The target is UPF0102 protein C900_02111 from Bacteroidota, and the chain shown may be only one domain of it. The binder is a nanobody, a single antibody domain of 124 residues. Both chains are numbered sequentially from their first residue, so the nanobody numbers do not follow an antibody scheme.

Target sequence: MPKDKKTKTSSRKQEASHQKTGREGEAAACDFLIKKGYEILETNYRYKKSEIDIIAKKEQLLVFIEVKTKSYSSFGYPEEAVNTRKAQKVIEGAENYIYELNWEKNIRFDIIAIDNSTNEILHLEDAFY

Starting nanobody sequence: QVKLEESGGGLVQAGGSLRLSCAASERRVNYRRTAWFRQAPGAEREFVAVIRPLGVGTYYADSVKGRFTISRDNAKVTVYLQMNNLKREDTAVYFCAVFKDGDDLTNPAEYDYWGQGTQVTVSS

Backbone model:
């Protein structure tokens, strides 16, 4: 995806560039999920101190997804992603979302890891075990 | 495979109380809708109560409403059924089960993991 917005300052340009990299990862994750049959319901959902990158649905399953981009040399992803404190914050946001939606079926927490150097996508289903 | 292990059953006099536990082998069960069913001898499995993922809501069969309370402890990955004011007709094997998919949440066919069951016997 092209980086299409120009900023007024170099500090904004640096922040916009960093932010665009994150948006590119999230856009790629959304496209990946759509190709796997998911419907994207929310991006960048926020509730209190919780941020959830993607909320998606496939049939009767509501999925809360964290998108992570990593450099080539540091792909030790699953252990970091199951950090108890971080998981608890994401779960708080998910609790609010399923309450607001009146969701009654199953949910799942996933991680999509994107390797910046190869653009390989790893979809870790049910990562909050 | 998810394993579910029920406990807490036994013999109790009518009017008494029991608390059943369903311990799950995997934390991901916290993210599944989980139910209790029961089966008396010669009968079909009967829906008792269900709890939503993470404990965000419950629903009960009319026959147990007001007497039974389903709850979950997400840290222990355990679902409970508190049974008060027990009656002879509550005598059954009680099963916990994890919802798969479907539109009839009281239908046993829509659940994919089941415990082995725990016997509850209510005497006169």
């Amino acid at each position: 995806m092209p980086k299409d917005k120009k900023t007024k300052t170099s500090s904004r340009k640096q922040e916009a560039s960093h932010q665009k990299t994150g948006r590119e990862g999230e856009a790629a994750a959304c496209d990946f999920l759509i190709k796997k049959g998911y419907e994207i319901l929310e991006t960048n959902y926020r509730y209190k101190k919780s941020e959830i990158d993607i909320i998606a649905k496939k049939e009767q399953l509501l999925v809360f997804i964290e998108v992570k981009t990593k450099s080539y040399s540091s792909f030790g992803y699953p252990e970091e992603a199951v950090n108890t404190r971080k998981a608890q914050k994401v779960i708080e946001g998910a609790e609010n979302y399923i309450y607001e939606l009146n969701w009654e079926k199953n949910i799942r927490f996933d991680i999509i890891a994107i390797d910046n150097s190869t653009n390989e996508i790893l979809h870790l289903e049910d990562a909050f075990y | 495979q998810v394993k579910l292990e029920e406990s807490g059953g036994g013999l109790v006099q009518a009017g008494g109380s029991l608390r059943l536990s369903c311990a799950a082998s995997e934390r991901r069960v916290n993210y599944r809708r989980t139910a209790w069913f029961r089966q008396a001898p010669g009968a079909e499995r009967e829906f008792v109560a269900v709890i939503r993922p993470l404990g965000v809501g419950t629903y009960y069969a009319d026959s147990v409403k007001g007497r039974f309370t389903i709850s979950r402890d997400n840290a222990k990955v355990t679902v409970y059924l508190q049974m008060n004011n027990l009656k002879r007709e509550d005598t059954a094997v009680y099963f916990c089960a994890v919802f798969k998919d479907g539109d009839d949440l009281t239908n046993p066919a829509e659940y994919d993991y089941w415990g082995q069951g725990t016997q509850v016997t209510v005497s006169s």

The site combined several kinds of surface. Target helices supplied I91, E95, I98 and Y99, strands supplied I107 and F109, and loops supplied Q60, N102 to N106, D126 and Y129. Greasy and aromatic side chains therefore lay beside acidic E95, E104 and D126 and basic K105. The nanobody approached with three loops: CDR1 (around residues 27 to 33), CDR2 (52 to 56) and CDR3 (99 to 105).

Every structure and every binding effect described here was computed; none was measured in a laboratory. Each mutant was compared with the parent, meaning the best design up to that point.

Mutant 1: R28P + R32G

The edits R28P and R32G, both in CDR1, were computed to be strongly unfavorable, and the parent was kept. In the parent, binder R28 packed against target D126 and formed a salt bridge with it, while binder R32 lay against target N106. The mutant had no reliably modelled placement, so its contacts could not be read. Losing the positive charge opposite D126 probably contributed, but the two edits were not separated.

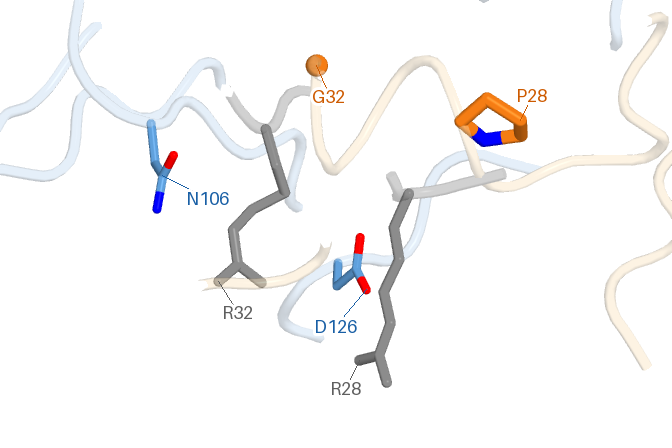
Close-up of R28P + R32G near target N106 and D126, with the old side chains in gray, the new ones in orange and the target residues in blue. In every panel, a dashed line is a polar contact in that particular model; the text follows the consensus of the predictions, so the two can differ.

Mutant 2: R33T + D103K

The edits R33T in CDR1 and D103K in CDR3 gave a mutant predicted to bind far more tightly, and it became the parent. Binder R33 had formed a salt bridge with target E104. T33 gave that up, but its side chain still hydrogen-bonded to the backbone of E104, and its own backbone still hydrogen-bonded to N106. Binder D103 had bonded to target Q60 and paired with K105, whereas K103 only grazed both. The contact list, which mostly shows losses, does not explain so large a gain. One inference is that R33 was dispensable because binder R52 still paired with E104.

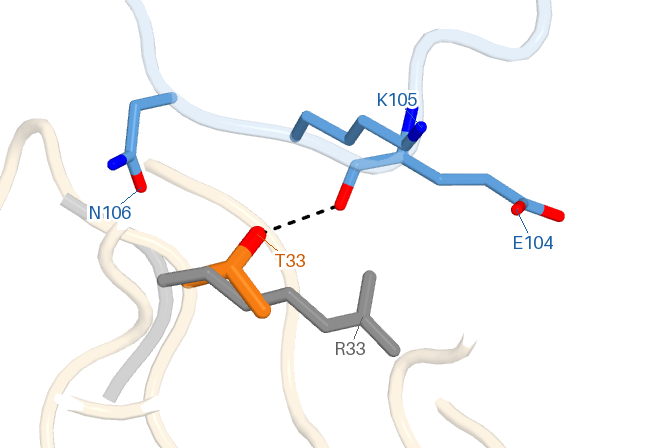
Close-up of the R33T edit beside target E104, K105 and N106.

Mutant 3: F99T + D101E

With F99T and D101E, both in CDR3, the mutant was far inferior to the parent by the score and was dropped. Binder F99 had packed on target K105, and its backbone had hydrogen-bonded to N106; binder D101 had only skimmed Q60. No trustworthy arrangement of the mutant complex emerged. Threonine is smaller than phenylalanine and has no ring, so lost packing on K105 is a plausible cause, though D101E may have contributed.

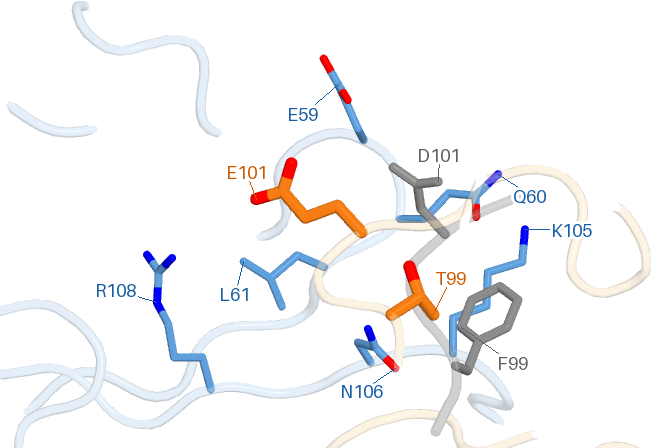
Close-up of F99T + D101E among target E59, Q60, L61, K105, N106 and R108.

Mutant 4: Y31F + V56W

The pair Y31F in CDR1 and V56W in CDR2 was predicted to bind much more weakly, so the parent stood. Binder Y31 had packed on target I107, F109 and F128, and its side chain had hydrogen-bonded to the backbone of F128. Phenylalanine keeps the ring but lacks the hydroxyl needed for that bond. Binder V56 had sat against E95, I98 and Y99, where tryptophan is much bulkier. Either change could have mattered; the modelled position was too uncertain to tell.

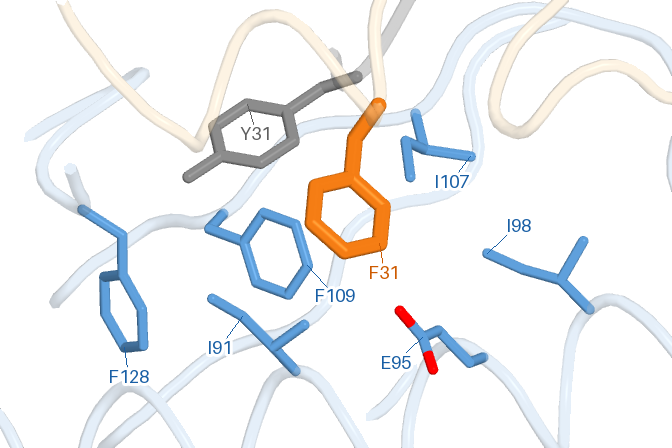
Close-up of the Y31F edit with target I91, E95, I98, I107, F109 and F128.

Mutant 5: R32Y + L105W

The modelled interaction became much weaker with R32Y in CDR1 and L105W in CDR3, and neither edit was carried forward. Binder R32 had packed on target N106, while binder L105 had made only slight contact with E104 and K105. The mutant's placement was unreliable, and such modest parent contacts do not account for the size of the loss. The loss of arginine's charge and the bulk of tryptophan are both possible causes.

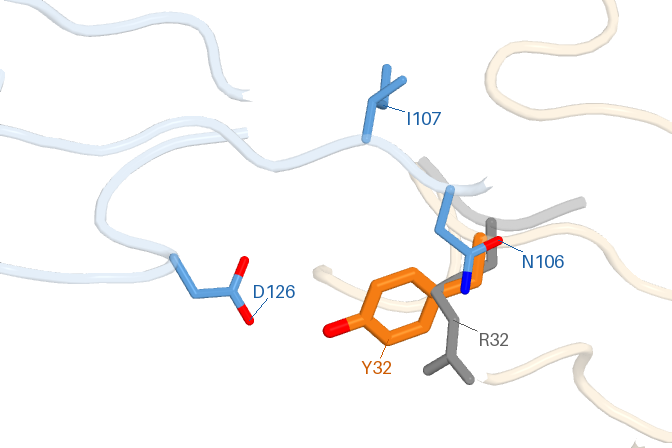
Close-up of the R32Y edit near target N106, I107 and D126.

Mutant 6: R28L + Y31Q

The CDR1 edits R28L and Y31Q were computed to be unfavorable, a plain loss, and the parent remained in place. This time the complex could be read. L28 lost the salt bridge with target D126 and the packing on Y129, keeping only a light touch on D126. Q31 kept its backbone pairing with I107, its packing on I107 and F109, and its side-chain bond to the backbone of F128, but no longer packed on F128. The loss of charge at position 28 is the clearest likely reason, though not an isolated one.

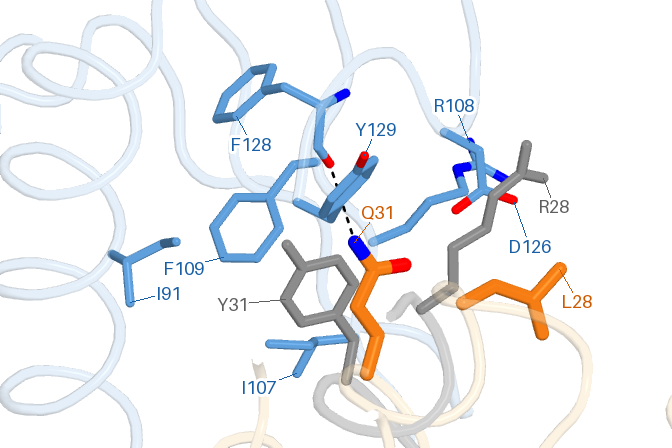
Close-up of R28L + Y31Q with target I91, I107, R108, F109, D126, F128 and Y129.

Mutant 7: Y31L + R52K

The mutant carrying Y31L in CDR1 and R52K in CDR2 was superior by the score, a plain gain, and became the parent. L31 kept the backbone pairing with target I107 and the packing on I107 and F109, but exchanged F128 for Y129. K52 kept its hydrogen bond to N102 and its packing on E104, without the salt bridge seen for R52. Nearby, binder N30 gained a hydrogen bond to Y129 and packed on it, and binder L54 moved from I91 to Y129. The added contacts around Y129 may explain the gain, which belongs to the pair rather than to either edit.

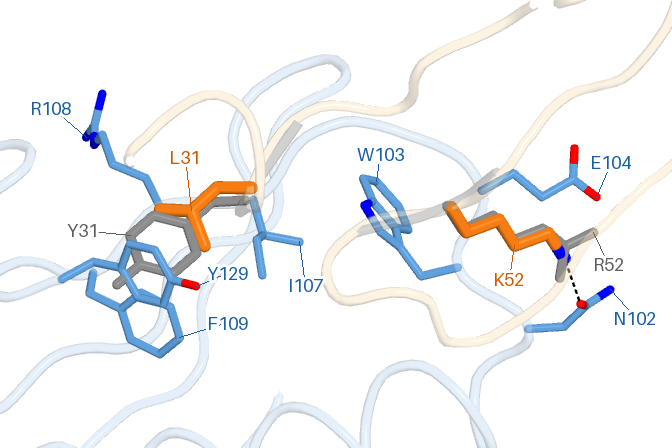
Close-up of Y31L + R52K with target N102, W103, E104, I107, R108, F109 and Y129.

Mutant 8: T33S + V56I

The edits T33S in CDR1 and V56I in CDR2 left the predicted binding essentially unchanged, and the parent was retained. S33 reproduced both hydrogen bonds of T33, to the backbone of target E104 and to N106. I56 still packed on E95, I98 and Y99. Elsewhere, binder L105 gained packing on target K105, while binder G102 lost its backbone bond to that same residue. Both replacements were chemically similar to the originals, which fits the neutral result.

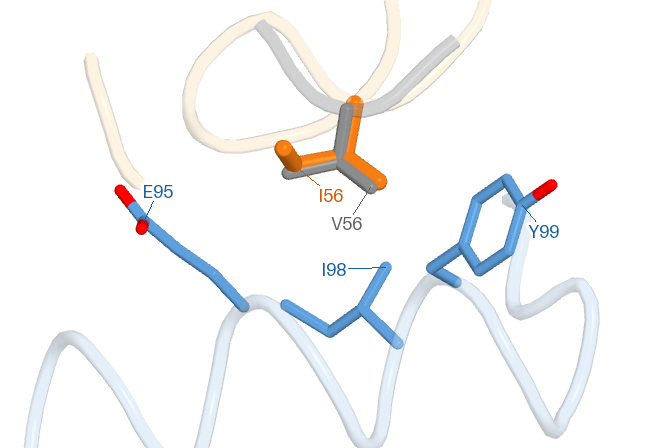
Close-up of the V56I edit against target E95, I98 and Y99.

Mutant 9: L31E + G102L

L31E in CDR1 together with G102L in CDR3 was computed to be strongly unfavorable, leaving the parent unchanged. Binder L31 had packed on target I107, F109 and Y129, and the backbone of G102 had hydrogen-bonded to K105. The mutant could not be placed dependably. A charged glutamate is poorly suited to a greasy, aromatic pocket, which probably hurt, but the leucine at 102 may also have done so.

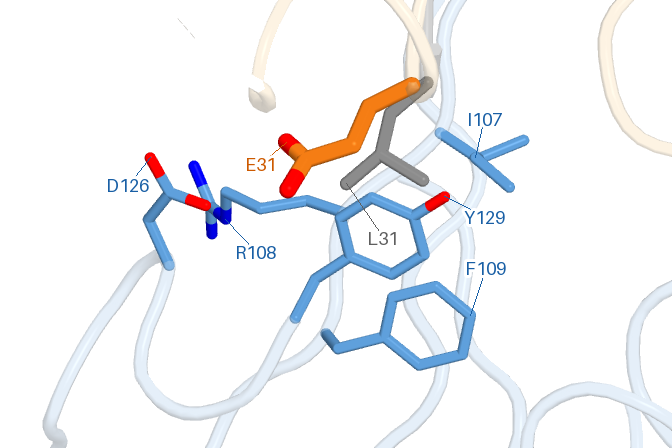
Close-up of the L31E edit, laid onto the parent's pose, with target I107, R108, F109, D126 and Y129.

Mutant 10: R28Y + L54T

Much weaker binding was predicted for R28Y in CDR1 combined with L54T in CDR2, and the parent was kept. Binder R28 had paired with target D126, and binder L54 had packed on E95, I107 and Y129. Tyrosine cannot replace arginine's positive charge, and threonine is smaller and more polar than leucine. Both losses are plausible causes, but the model gave no settled complex from which to weigh them.

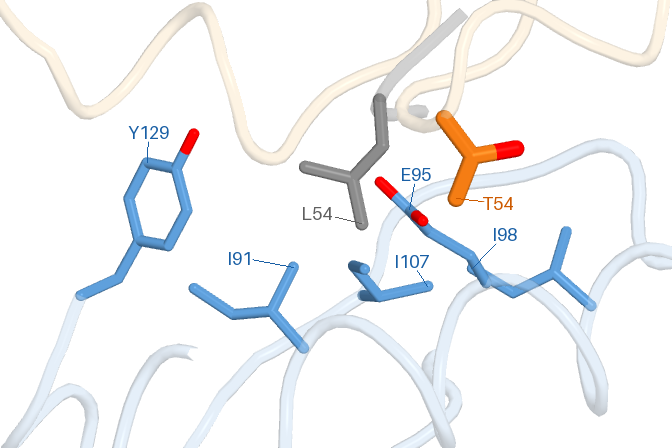
Close-up of the L54T edit, laid onto the parent's pose, with target I91, E95, I98, I107 and Y129.

Mutant 11: R27Y + F99G

R27Y in CDR1 with F99G in CDR3 made a mutant far inferior by the score, and it was not adopted. Binder R27 had packed on target Y129, while binder F99 had packed on K105 and held N106 through its backbone. Glycine has no side chain to cover K105, which is a likely reason for the loss. The contribution of R27Y remained unknown, since the modelled pose was unreliable.

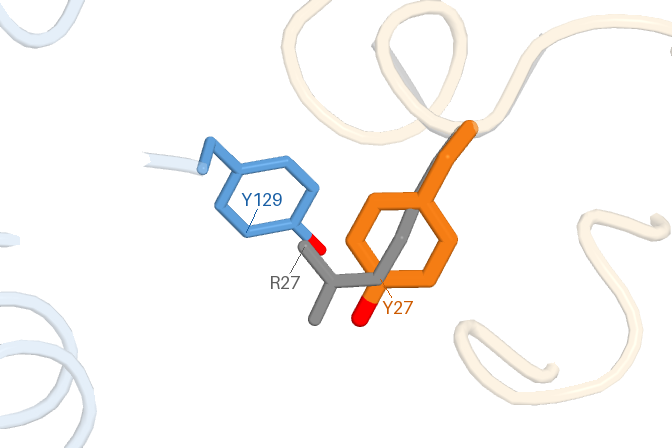
Close-up of the R27Y edit, laid onto the parent's pose, beside target Y129.

Mutant 12: R28Y + P53I

The modelled interaction weakened greatly with R28Y in CDR1 and P53I in CDR2, so the parent was unchanged. Binder R28 had again supplied the salt bridge to target D126, and binder P53 had packed on K105 and I107. Isoleucine is also greasy, so polarity alone does not explain a fault at position 53. The missing charge at 28 is the simpler inference, though the pair was not split and its placement was unclear.

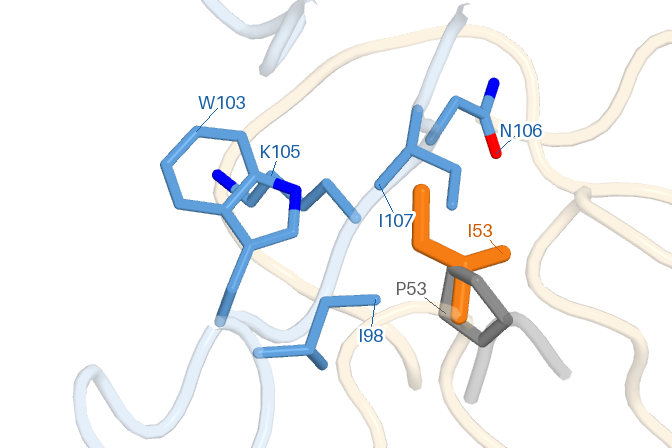
Close-up of the P53I edit, laid onto the parent's pose, with target I98, W103, K105, N106 and I107.

Mutant 13: L31P + G102N

L31P in CDR1 and G102N in CDR3 were together computed to be highly unfavorable, and the parent stayed. Binder L31 had joined its backbone to that of target I107 and packed on I107, F109 and Y129; the backbone of G102 had bonded to K105. Proline has a reduced capacity for backbone hydrogen bonding, which may have disturbed the link to I107. No dependable pose was available to confirm this or to exclude an effect of N102.

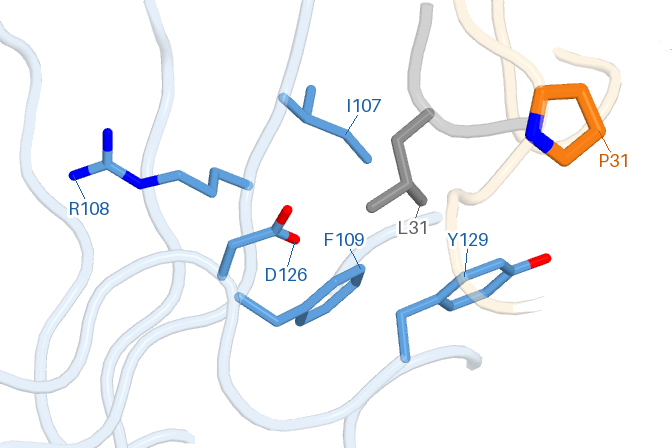
Close-up of the L31P edit, laid onto the parent's pose, with target I107, R108, F109, D126 and Y129.

Mutant 14: L31Y + F99H

The mutant with L31Y in CDR1 and F99H in CDR3 was predicted to bind far more weakly than the parent, which was retained. L31Y restored the starting residue at a position now packed on target I107, F109 and Y129. Histidine replaced the phenylalanine that had packed on K105. Because earlier parents had carried Y31, the more polar histidine is a reasonable suspect, but with no reliable pose the blame could not be assigned.

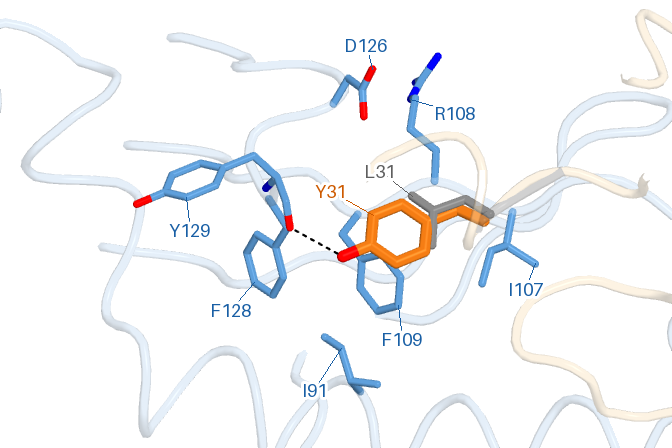
Close-up of the L31Y edit with target I91, I107, R108, F109, D126, F128 and Y129.

Mutant 15: V56F + F99Y

V56F in CDR2 and F99Y in CDR3 were computed to be strongly unfavorable, and neither entered the parent. Here the contacts remained readable. F56 still packed on target E95 but lost I98 and Y99, and binder L54 also lost E95. Binder Y99 kept the packing on K105 and the backbone bond to N106, and binder L105 gained packing on K105. The contacts therefore point towards the larger ring at 56 fitting poorly, without clearing F99Y.

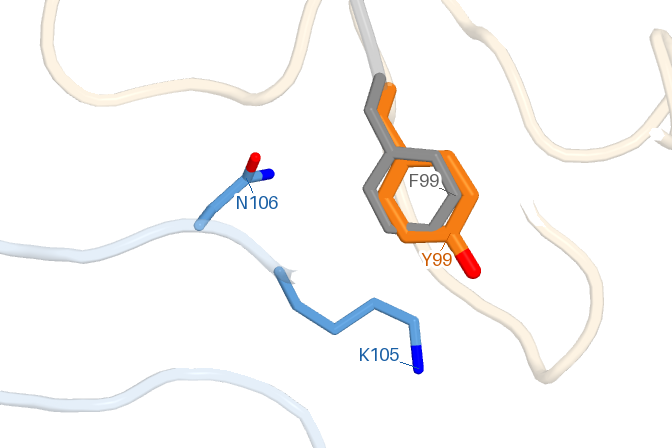
Close-up of the F99Y edit beside target K105 and N106.

The final design

The best design was the parent that emerged from mutant 7, carrying R33T + D103K + Y31L + R52K. It was predicted to bind far more tightly than the starting nanobody, with a confidently modelled interface.

Final nanobody sequence: QVKLEESGGGLVQAGGSLRLSCAASERRVNLRTTAWFRQAPGAEREFVAVIKPLGVGTYYADSVKGRFTISRDNAKVTVYLQMNNLKREDTAVYFCAVFKDGKDLTNPAEYDYWGQGTQVTVSS

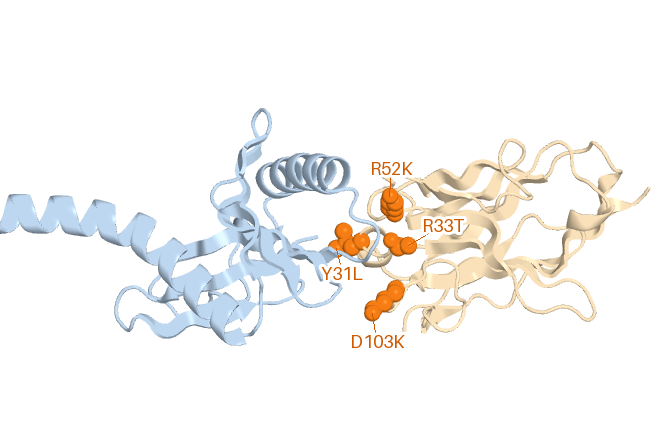
The whole final complex, with the target in pale blue, the binder in pale orange and the side chains that differ from the start as orange spheres.

What this target wants from a binder

The predictions favored a greasy centre framed by polar and charged contacts. At binder position 31, leucine suited target I107, F109 and Y129, while mutants with glutamine, glutamate or proline there all lost. Tyrosine served in the earlier parents, so an aromatic residue is not excluded. Leucine at 54 and a compact greasy residue at 56, valine or isoleucine, suited the neighbouring surface; mutants with phenylalanine or tryptophan at 56 fared much worse.

Around the edge, the predictions favored keeping arginine at 28 to face D126, since proline, leucine and tyrosine all appeared in losing pairs. A small hydroxyl residue at 33, threonine or serine, was enough to hold E104 and N106, and lysine at 52 kept contact with N102 and E104. In CDR3, phenylalanine at 99 was best left to cover K105: threonine, glycine, histidine and even tyrosine all came with large losses. Glycine at 102 was also best kept, as both mutants that replaced it failed to give a reliable pose.

Most of these lessons rest on paired edits, so they indicate which residues to preserve more firmly than they assign individual effects. The benefit of K103 in particular cannot be separated from that of T33, and its contacts offer no clear explanation.